# Mutating a nanobody against a response regulator

The target was a response regulator from Gammaproteobacteria, possibly a single domain of it.

Target sequence: MAKEYILCVDDDRTILMSLRAQLKRQYGERYSYEIAESAEEAWEIIEDAFADGDKVDVVISDWLMPEVKGDQFLIDLHGKYPEIIKIMLTGQADQVAIERSERDANLAACFSKPWTVADIAEAIEHAKLEKIA

Starting nanobody, numbered sequentially along the chain: QVQLQESGGGLVQSGGSLRLSCAASRNISSINGAGWYRQAPGNQRELVASISYDGIIDYVDSVKGRFTISRDIAENTVYLQMNSLNPEDTAVYYCKGTFKGPNPILFYWGKGTQVTVSS

Structure prediction before any mutation:
């Protein structure tokens, strides 16, 4: 049976564990919840999932990461996998960088730290409605 | 539910002009950043023009000098003036914009408006 993934990408493992716990609480067994601490690790997970016949449904990525910024990662992701829902998580994002990411990565939403479970759920459900429409 | 609504599409002869408008279907906070995209049959949707919240404007090369994006902050509306249209501009045109509200920030697409340019 093909798995559907939500992947969280952030260089801060505490953020990742929080996101995964909140997502699992909200969506239960509907998804598999993966975490990546870098763009490189995220690409490995994404490519392995698709090679196995699985699907990455949603990627939530932090804006600031050490080697590859989250906006560039999401832009590259859109170029190869345009159907993946892309959401940006930002702490102190430059408004210009948000606009570039929105335009070039086809972001469905972004939300800032700190966030609530309701913020995450609203972003994901909005993205699904826009995709179906 | 908030939606963006495009208007102003239609059938026009080559060399003609159209003005597209994009506004929220309900009263919302300001549209800060916006873009116009288009999709011809069999193609992927492509960016045509964008305006950032601080007023920086970009165009794809094929429309430079012919298309003008603008916004009316008071009317919360974004426009695309399309001049010197040719058949290659035939596509469904989509507005994409931002509703600035509480966390999260959500990005909205319009439903699209058809532009058809005849020879």
């Amino acid at each position: 049976m093909a798995k559907e993934y939500i992947l969280c990408v952030d260089d801060d493992r505490t953020i990742l564990m929080s996101l995964r716990a909140q997502l699992k609480r909200q969506y239960g067994e509907r998804y598999s919840y993966e975490i990546a601490e870098s763009a490189e690790e995220a690409w490995e997970i994404i490519e392995d999932a698709f090679a196995d016949g699985d699907k990455v449904d949603v990627v939530i990525s932090d804006w600031l990461m050490p080697e590859v910024k989250g906006d560039q990662f999401l832009i590259d992701l859109h170029g190869k996998y345009p159907e993946i829902i892309k959401i940006m998580l930002t702490g102190q994002a430059d408004q210009v960088a948000i606009e570039r990411s929105e335009r070039d990565a086809n972001l469905a939403a972004c939300f800032s730290k700190p966030w609530t479970v309701a913020d995450i759920a609203e972003a994901i459900e909005h993205a699904k409605l826009e995709k179906i429409a | 539910q908030v939606q963006l609504q495009e208007s102003g599409g239609g059938l026009v002869q080559s060399g003609g002009s159209l003005r597209l408008s994009c506004a929220a279907s309900r009263n919302i906070s300001s549209i800060n950043g916006a873009g116009w995209y288009r999709q011809a049959p069999g193609n992927q949707r492509e960016l045509v023009a964008s305006i950032s919240y601080d007023g920086i404007i970009d165009y794809v090369d094929s429309v430079k000098g012919r298309f003008t994006i603008s916004r009316d902050i008071a009317e919360n509306t974004v426009y695309l003036q399309m001049n010197s249209l040719n058949p290659e501009d035939t596509a469904v045109y989509y507005c994409k914009g931002t509703f600035k509200g509480p966390n999260p920030i959500l990005f909205y697409w319009g439903k699209g408006t058809q532009v058809t340019v005849s020879s």

All structures and changes in binding came from computation, not measurement.

## Design 1

With histidine in place of Lys100, the complex showed greatly impaired predicted binding. This lysine, in the binder's CDR3 loop, had made no steady target contact, and the mutant could not be placed reliably, so contacts offered no explanation. The starting sequence remained the parent.

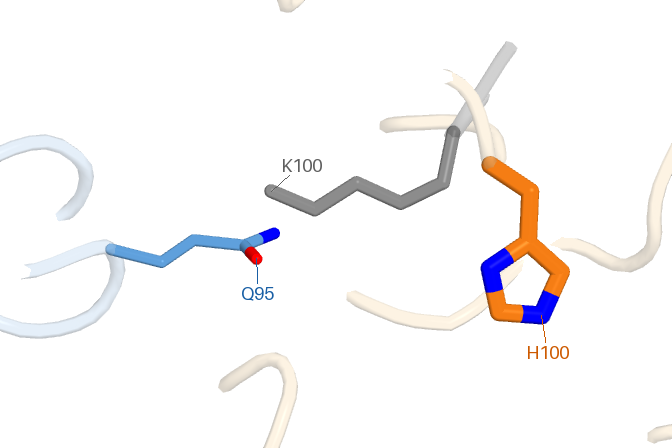
Histidine in place of Lys100 near target Gln95, with the old side chain gray, the new one orange and the target blue. Here and below, any dashes link polar atoms that lie close in one sampled model; the text counts only contacts that most of the models share.

## Design 2

With serine in place of Tyr53, asparagine in place of Leu106 and leucine in place of Phe107, predicted interaction was strongly disfavoured. Binder Tyr53, in CDR2, had rested against target Gln95. In CDR3, Leu106 had touched target Glu122 and His126, and Phe107 had covered target Glu102 and Leu107 through Cys110. No dependable pose emerged, and the mutations were dropped.

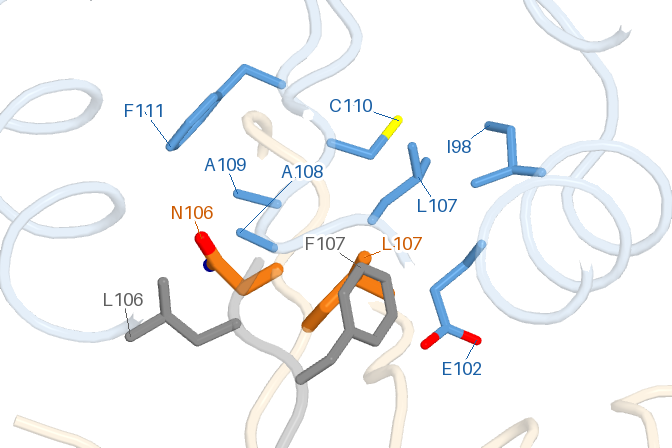
Leucine in place of Phe107 and asparagine in place of Leu106, with target Glu102 and Leu107 through Phe111.

## Design 3

Tyrosine in place of Ser52, histidine in place of Lys100 and lysine in place of Pro104 together strongly favoured predicted binding. In CDR2, Ser52 had only grazed target Glu99, whereas tyrosine lay against target Glu99 and Arg100 and hydrogen-bonded to Arg103. Binder His100 reached target Gln95. In CDR3, Lys104 gave up proline's contacts with target Glu122 and Ala123, but kept Phe111 and formed a salt bridge with Asp119. Binder Asp58 also paired with target Arg100. Credit could not yet be divided, and all three mutations entered the parent sequence.

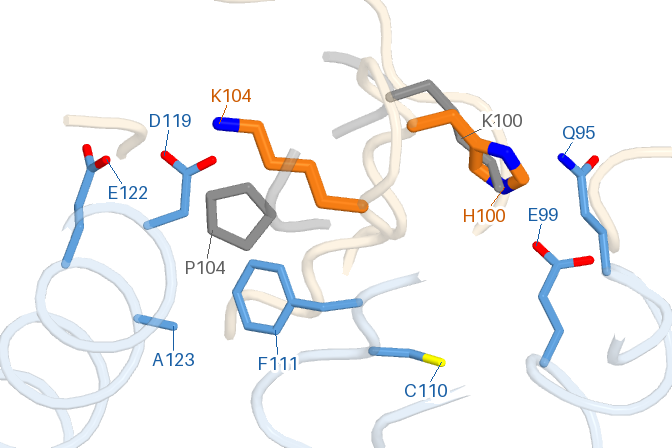
Lysine in place of Pro104 and histidine in place of Lys100, with target Gln95, Phe111 and Asp119.

## Design 4

Serine in place of Tyr52 came out behind the parent sequence in the prediction. This reversion lost the packing on target Arg100 and the hydrogen bond to target Arg103, and left binder Asp54 near the like charge of target Glu99. The tyrosine evidently supplied part of the previous gain, and it stayed.

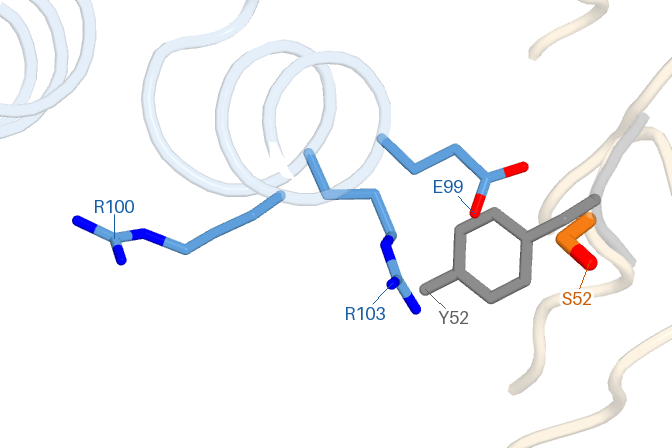
Serine in place of Tyr52, with target Glu99, Arg100 and Arg103.

## Design 5

Aspartate in place of Asn32 left the binder holding the target about as tightly, by the prediction. Neither side chain at this CDR1 position made steady contact, which probably explained why the charge mattered little. The mutation was not kept.

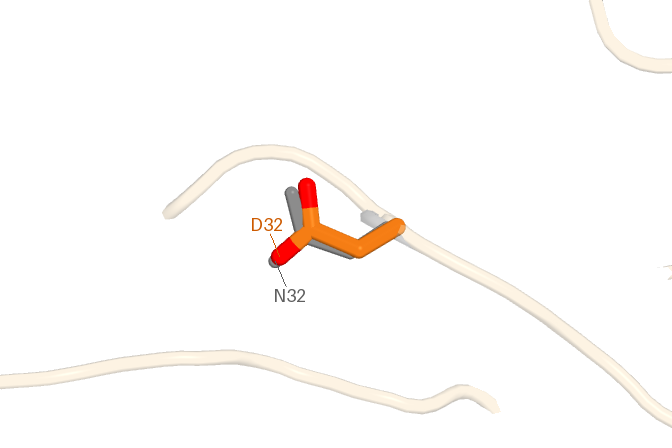
Aspartate in place of Asn32, with no target residue close enough to draw.

## Design 6

Of the parent sequence and the variant with proline in place of Ile56, the better predicted binder was the parent. The CDR2 isoleucine had only brushed target Arg100, and proline made no steady contact. Binder Asp58 also lost its salt bridge to that arginine, perhaps because proline constrained the loop.

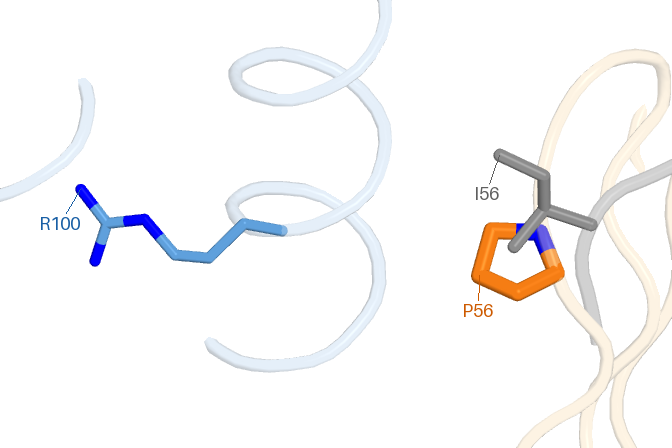
Proline in place of Ile56, with target Arg100.

## Design 7

With phenylalanine in place of Tyr52, valine in place of Thr98 and tyrosine in place of Asn103, the complex showed much poorer predicted binding. Binder Phe52 kept its packing but lacked the hydroxyl, and the hydrogen bond to target Arg103 disappeared. In CDR3, Val98 still touched target Glu99, and Tyr103 kept the backbone pairing with target Ser112. The contacts did not clearly account for so large a drop, and the parent sequence stood.

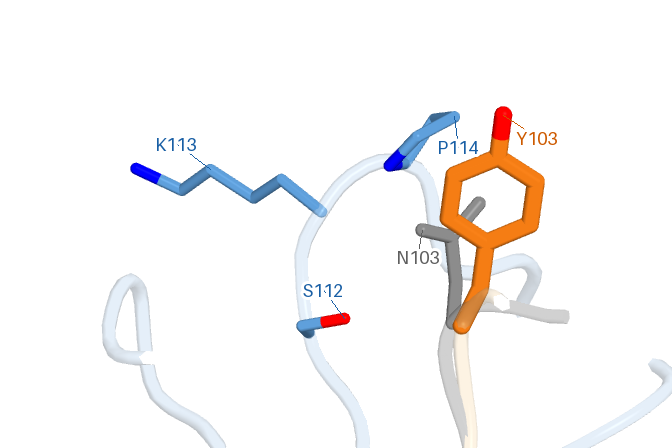
Tyrosine in place of Asn103, with target Ser112, Lys113 and Pro114.

## Design 8

Under threonine in place of Tyr52, glutamate in place of Asp54 and glutamate in place of Lys104, predicted interaction was heavily disfavoured. Binder Thr52 reached only target Glu99, and Glu54, in CDR2, lost aspartate's contact with target Val96. Binder Glu104 still touched target Phe111, but an acid could not maintain the salt bridge to target Asp119. Each loss may have contributed, and none of the mutations was kept.

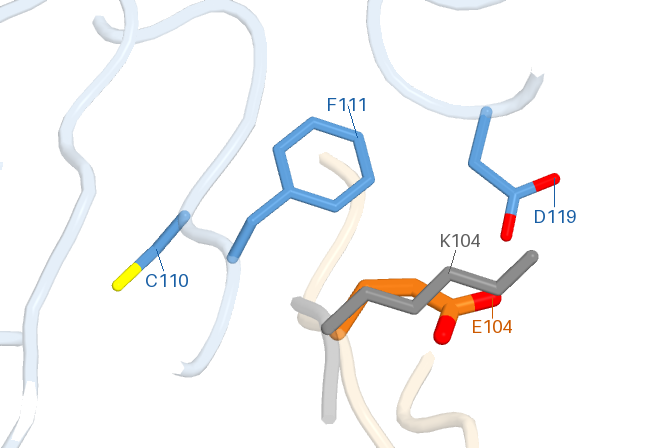
Glutamate in place of Lys104, with target Cys110, Phe111 and Asp119.

## Design 9

Isoleucine in place of Tyr52, lysine in place of Tyr53 and tryptophan in place of Asp58, all within CDR2, disfavoured predicted binding. Binder Ile52 touched only target Glu99, and Lys53 merely skimmed target Gln95. Binder Trp58 made no steady contact, whereas aspartate had formed salt bridges with target Arg100 and Arg103. Losing hold of these arginines was a plausible cause, and the design was set aside.

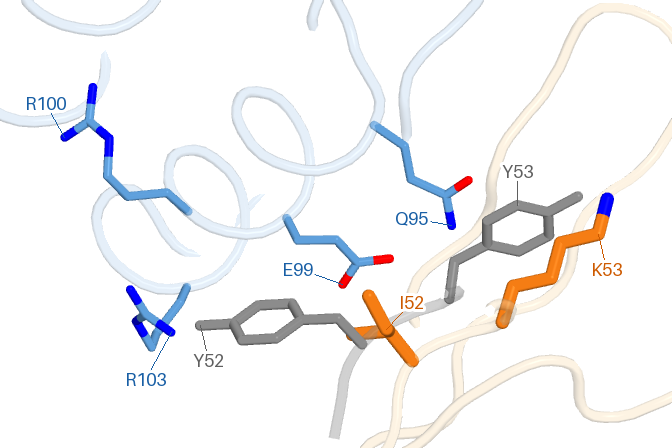
Isoleucine in place of Tyr52 and lysine in place of Tyr53, with target Gln95, Glu99, Arg100 and Arg103.

## Design 10

Glutamate in place of Asp54, glutamine in place of Asn103 and valine in place of Tyr108 were together predicted to trail the parent sequence, which was retained. Binder Glu54 still touched target Val96 but approached target Glu99, a possible source of repulsion. In CDR3, Gln103 added a hydrogen bond to the backbone of target Pro114, and Val108 met target His126 as tyrosine had. No single cause was isolated.

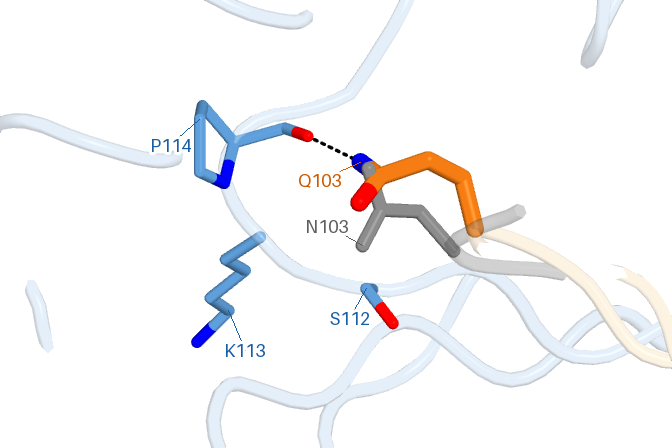
Glutamine in place of Asn103, with target Ser112, Lys113 and Pro114.

## Design 11

Serine in place of Tyr53 left the binder gripping the target more tightly in the prediction. Serine gave up the packing on target Gln95 but kept the backbone hydrogen bond to target Glu99 and added one from its side chain. Binder His100 and Phe107 also engaged that glutamate. A small hydroxyl apparently suited this acidic spot, and Ser53 joined the parent sequence.

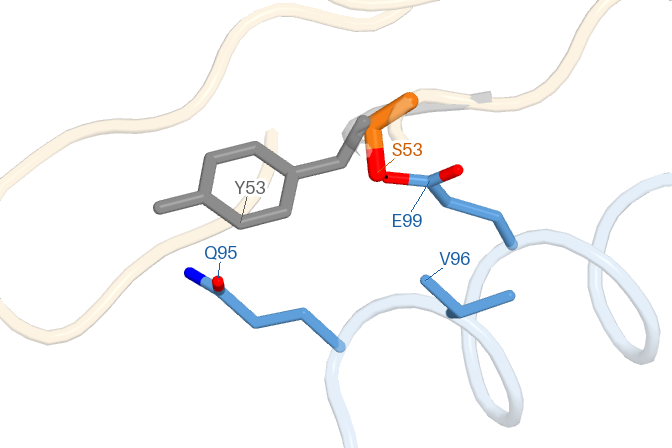
Serine in place of Tyr53, with target Gln95, Val96 and Glu99.

## Design 12

Between the parent sequence and the variant with glycine in place of Phe107, the parent was the stronger predicted binder. Glycine preserved the backbone pairing with target Ala108 but lost the ring's packing on target Glu99, Glu102 and Leu107 through Ala109. Backbone bonding alone seemed insufficient here.

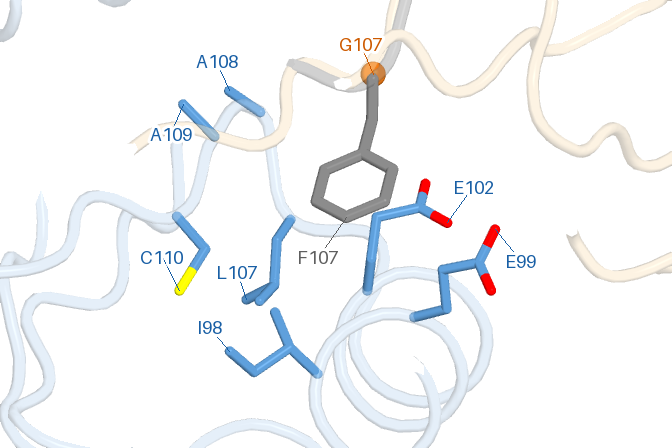
Glycine in place of Phe107, with target Glu99, Glu102 and Leu107 through Cys110.

## Design 13

With serine in place of Ile56, the complex showed improved predicted binding. A glancing contact with target Arg100 became a hydrogen bond, and binder Tyr52 gained packing on target Val96. A hydroxyl probably complemented the arginine's charged tip better than a hydrocarbon did. Ser56 was carried forward.

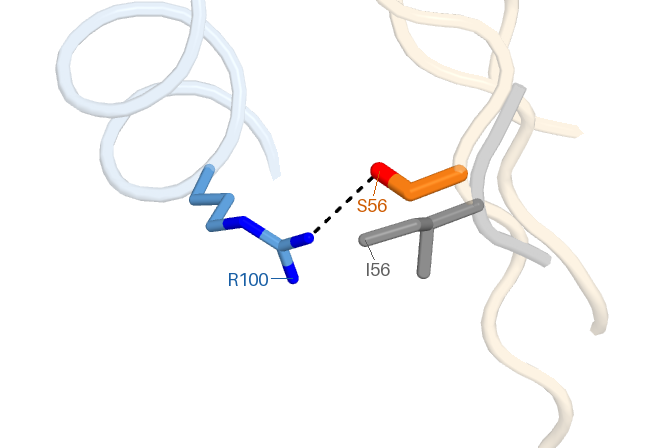
Serine in place of Ile56, with target Arg100.

## Design 14

Under leucine in place of Phe107, predicted interaction was sharply disfavoured. Leucine packed only on target Glu102 and Ala109 and, unlike glycine, lost the backbone pairing with target Ala108. Its branched shape may have fitted poorly where the flat ring had lain, so hydrophobicity alone appeared inadequate. Phenylalanine stayed.

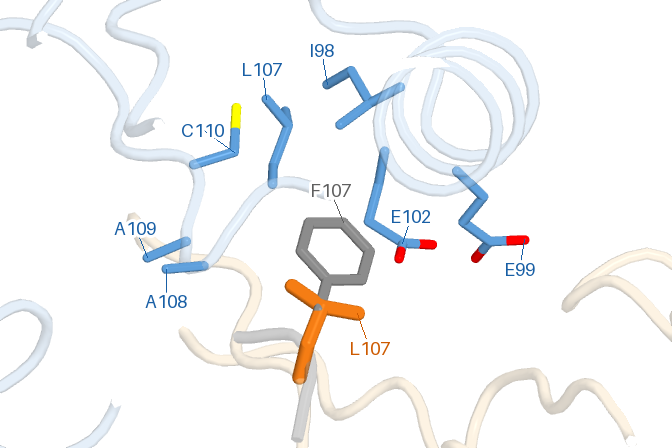
Leucine in place of Phe107, with target Glu99, Glu102 and Leu107 through Cys110.

## Design 15

Tyrosine in place of Gly33, within CDR1, strongly disfavoured predicted binding. Glycine had just touched target Arg103, while tyrosine packed on target Glu99. Binder Ser50 and Tyr52 lost contacts with target Arg103, and binder Asp58 lost its salt bridge to target Arg100. The added bulk probably displaced CDR2, and glycine was retained.

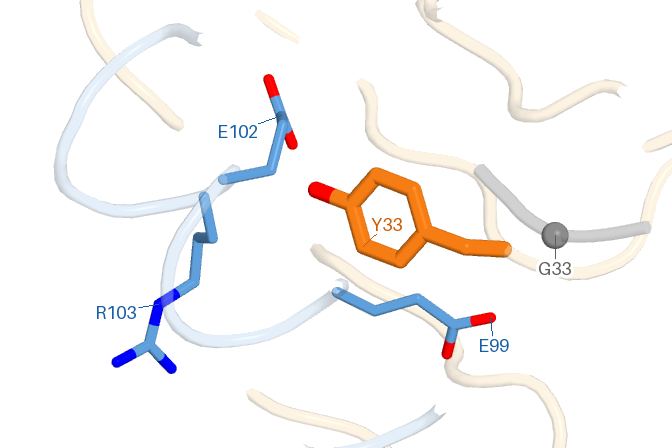
Tyrosine in place of Gly33, with target Glu99, Glu102 and Arg103.

## Design 16

Glutamate in place of Ile51 was predicted to fall behind the parent sequence, which stood. The CDR2 isoleucine had scarcely met target Arg103, and glutamate formed no steady contact despite its opposite charge. Binder Ser50 and Tyr52 both lost contacts with that arginine, suggesting that isoleucine had helped position its neighbours.

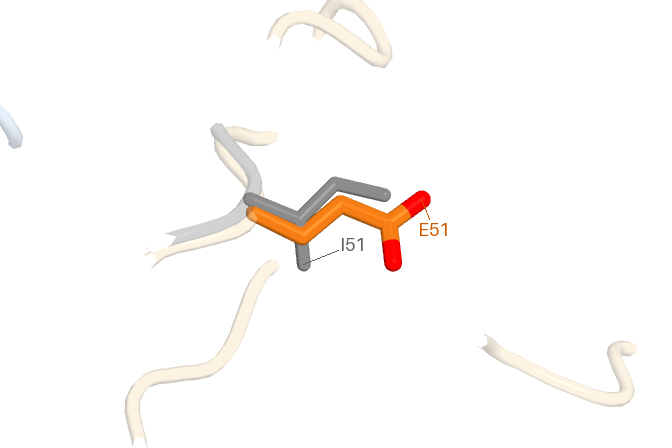
Glutamate in place of Ile51, with no target residue close enough to draw.

## Design 17

Phenylalanine in place of Tyr52, leucine in place of Ile105 and aspartate in place of Phe107 left the binder attached far less tightly in the prediction. Binder Phe52 lost contact with target Val96. In CDR3, Leu105 kept the backbone pairing with target Cys110 but packed on target Glu102 instead of Gln95 and Ile98. Binder Asp107 lost most of the ring's contacts and put a negative charge beside target Glu102, a likely contributor. These mutations were discarded.

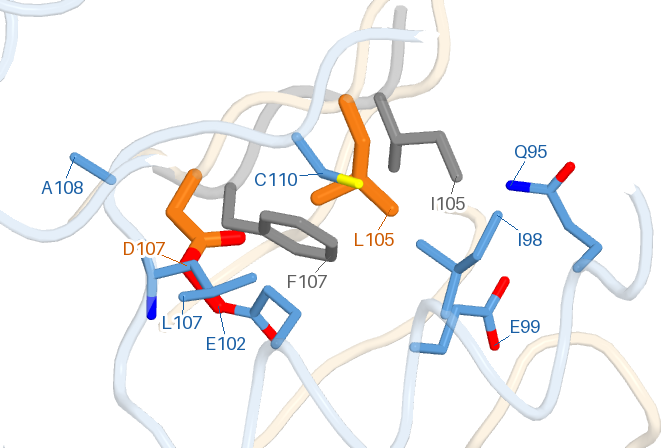
Aspartate in place of Phe107 and leucine in place of Ile105, with target Gln95, Ile98, Glu102 and Cys110.

## What the predictions favoured

Design 13 was the best overall, carrying Tyr52, Ser53, Ser56, His100 and Lys104. Its modelled interface was confident, and its predicted binding far exceeded that of the starting nanobody.

Final sequence: QVQLQESGGGLVQSGGSLRLSCAASRNISSINGAGWYRQAPGNQRELVASIYSDGSIDYVDSVKGRFTISRDIAENTVYLQMNSLNPEDTAVYYCKGTFHGPNKILFYWGKGTQVTVSS

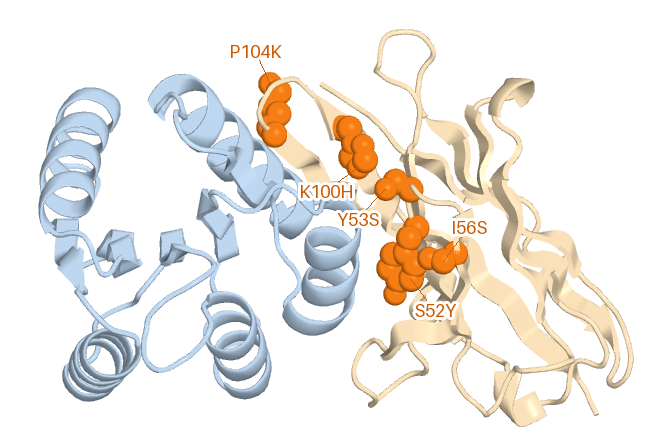
The final complex, with the target pale blue, the binder pale orange and side chains differing from the start as orange spheres.

Along the target helix from Gln95 to Arg103, the predictions favoured a broad ring amid polar partners. Binder Tyr52 covered target Val96, Glu99, Arg100 and Arg103, while small hydroxyls at binder positions 53 and 56 bonded to target Glu99 and Arg100, respectively. Binder Asp58 supplied a complementary charge for target Arg100, though it was never mutated alone.

Along the target strand, CDR3 paired through its backbone with target Ala108, Cys110 and Ser112, and binder position 107 favoured phenylalanine. Binder Lys96 and Lys104 met target Glu102 and Asp119 with positive charges. Neither lysine was tested in isolation, and binder His100 appeared in an improved design only alongside other mutations.

The predictions argued against bulk at binder position 33, glutamate at 51, proline at 56 and loss of the rings at 52 or 107. Less certainly, since the evidence came from combined mutations, they also disfavoured placing acids near target Glu99, Glu102 or Asp119.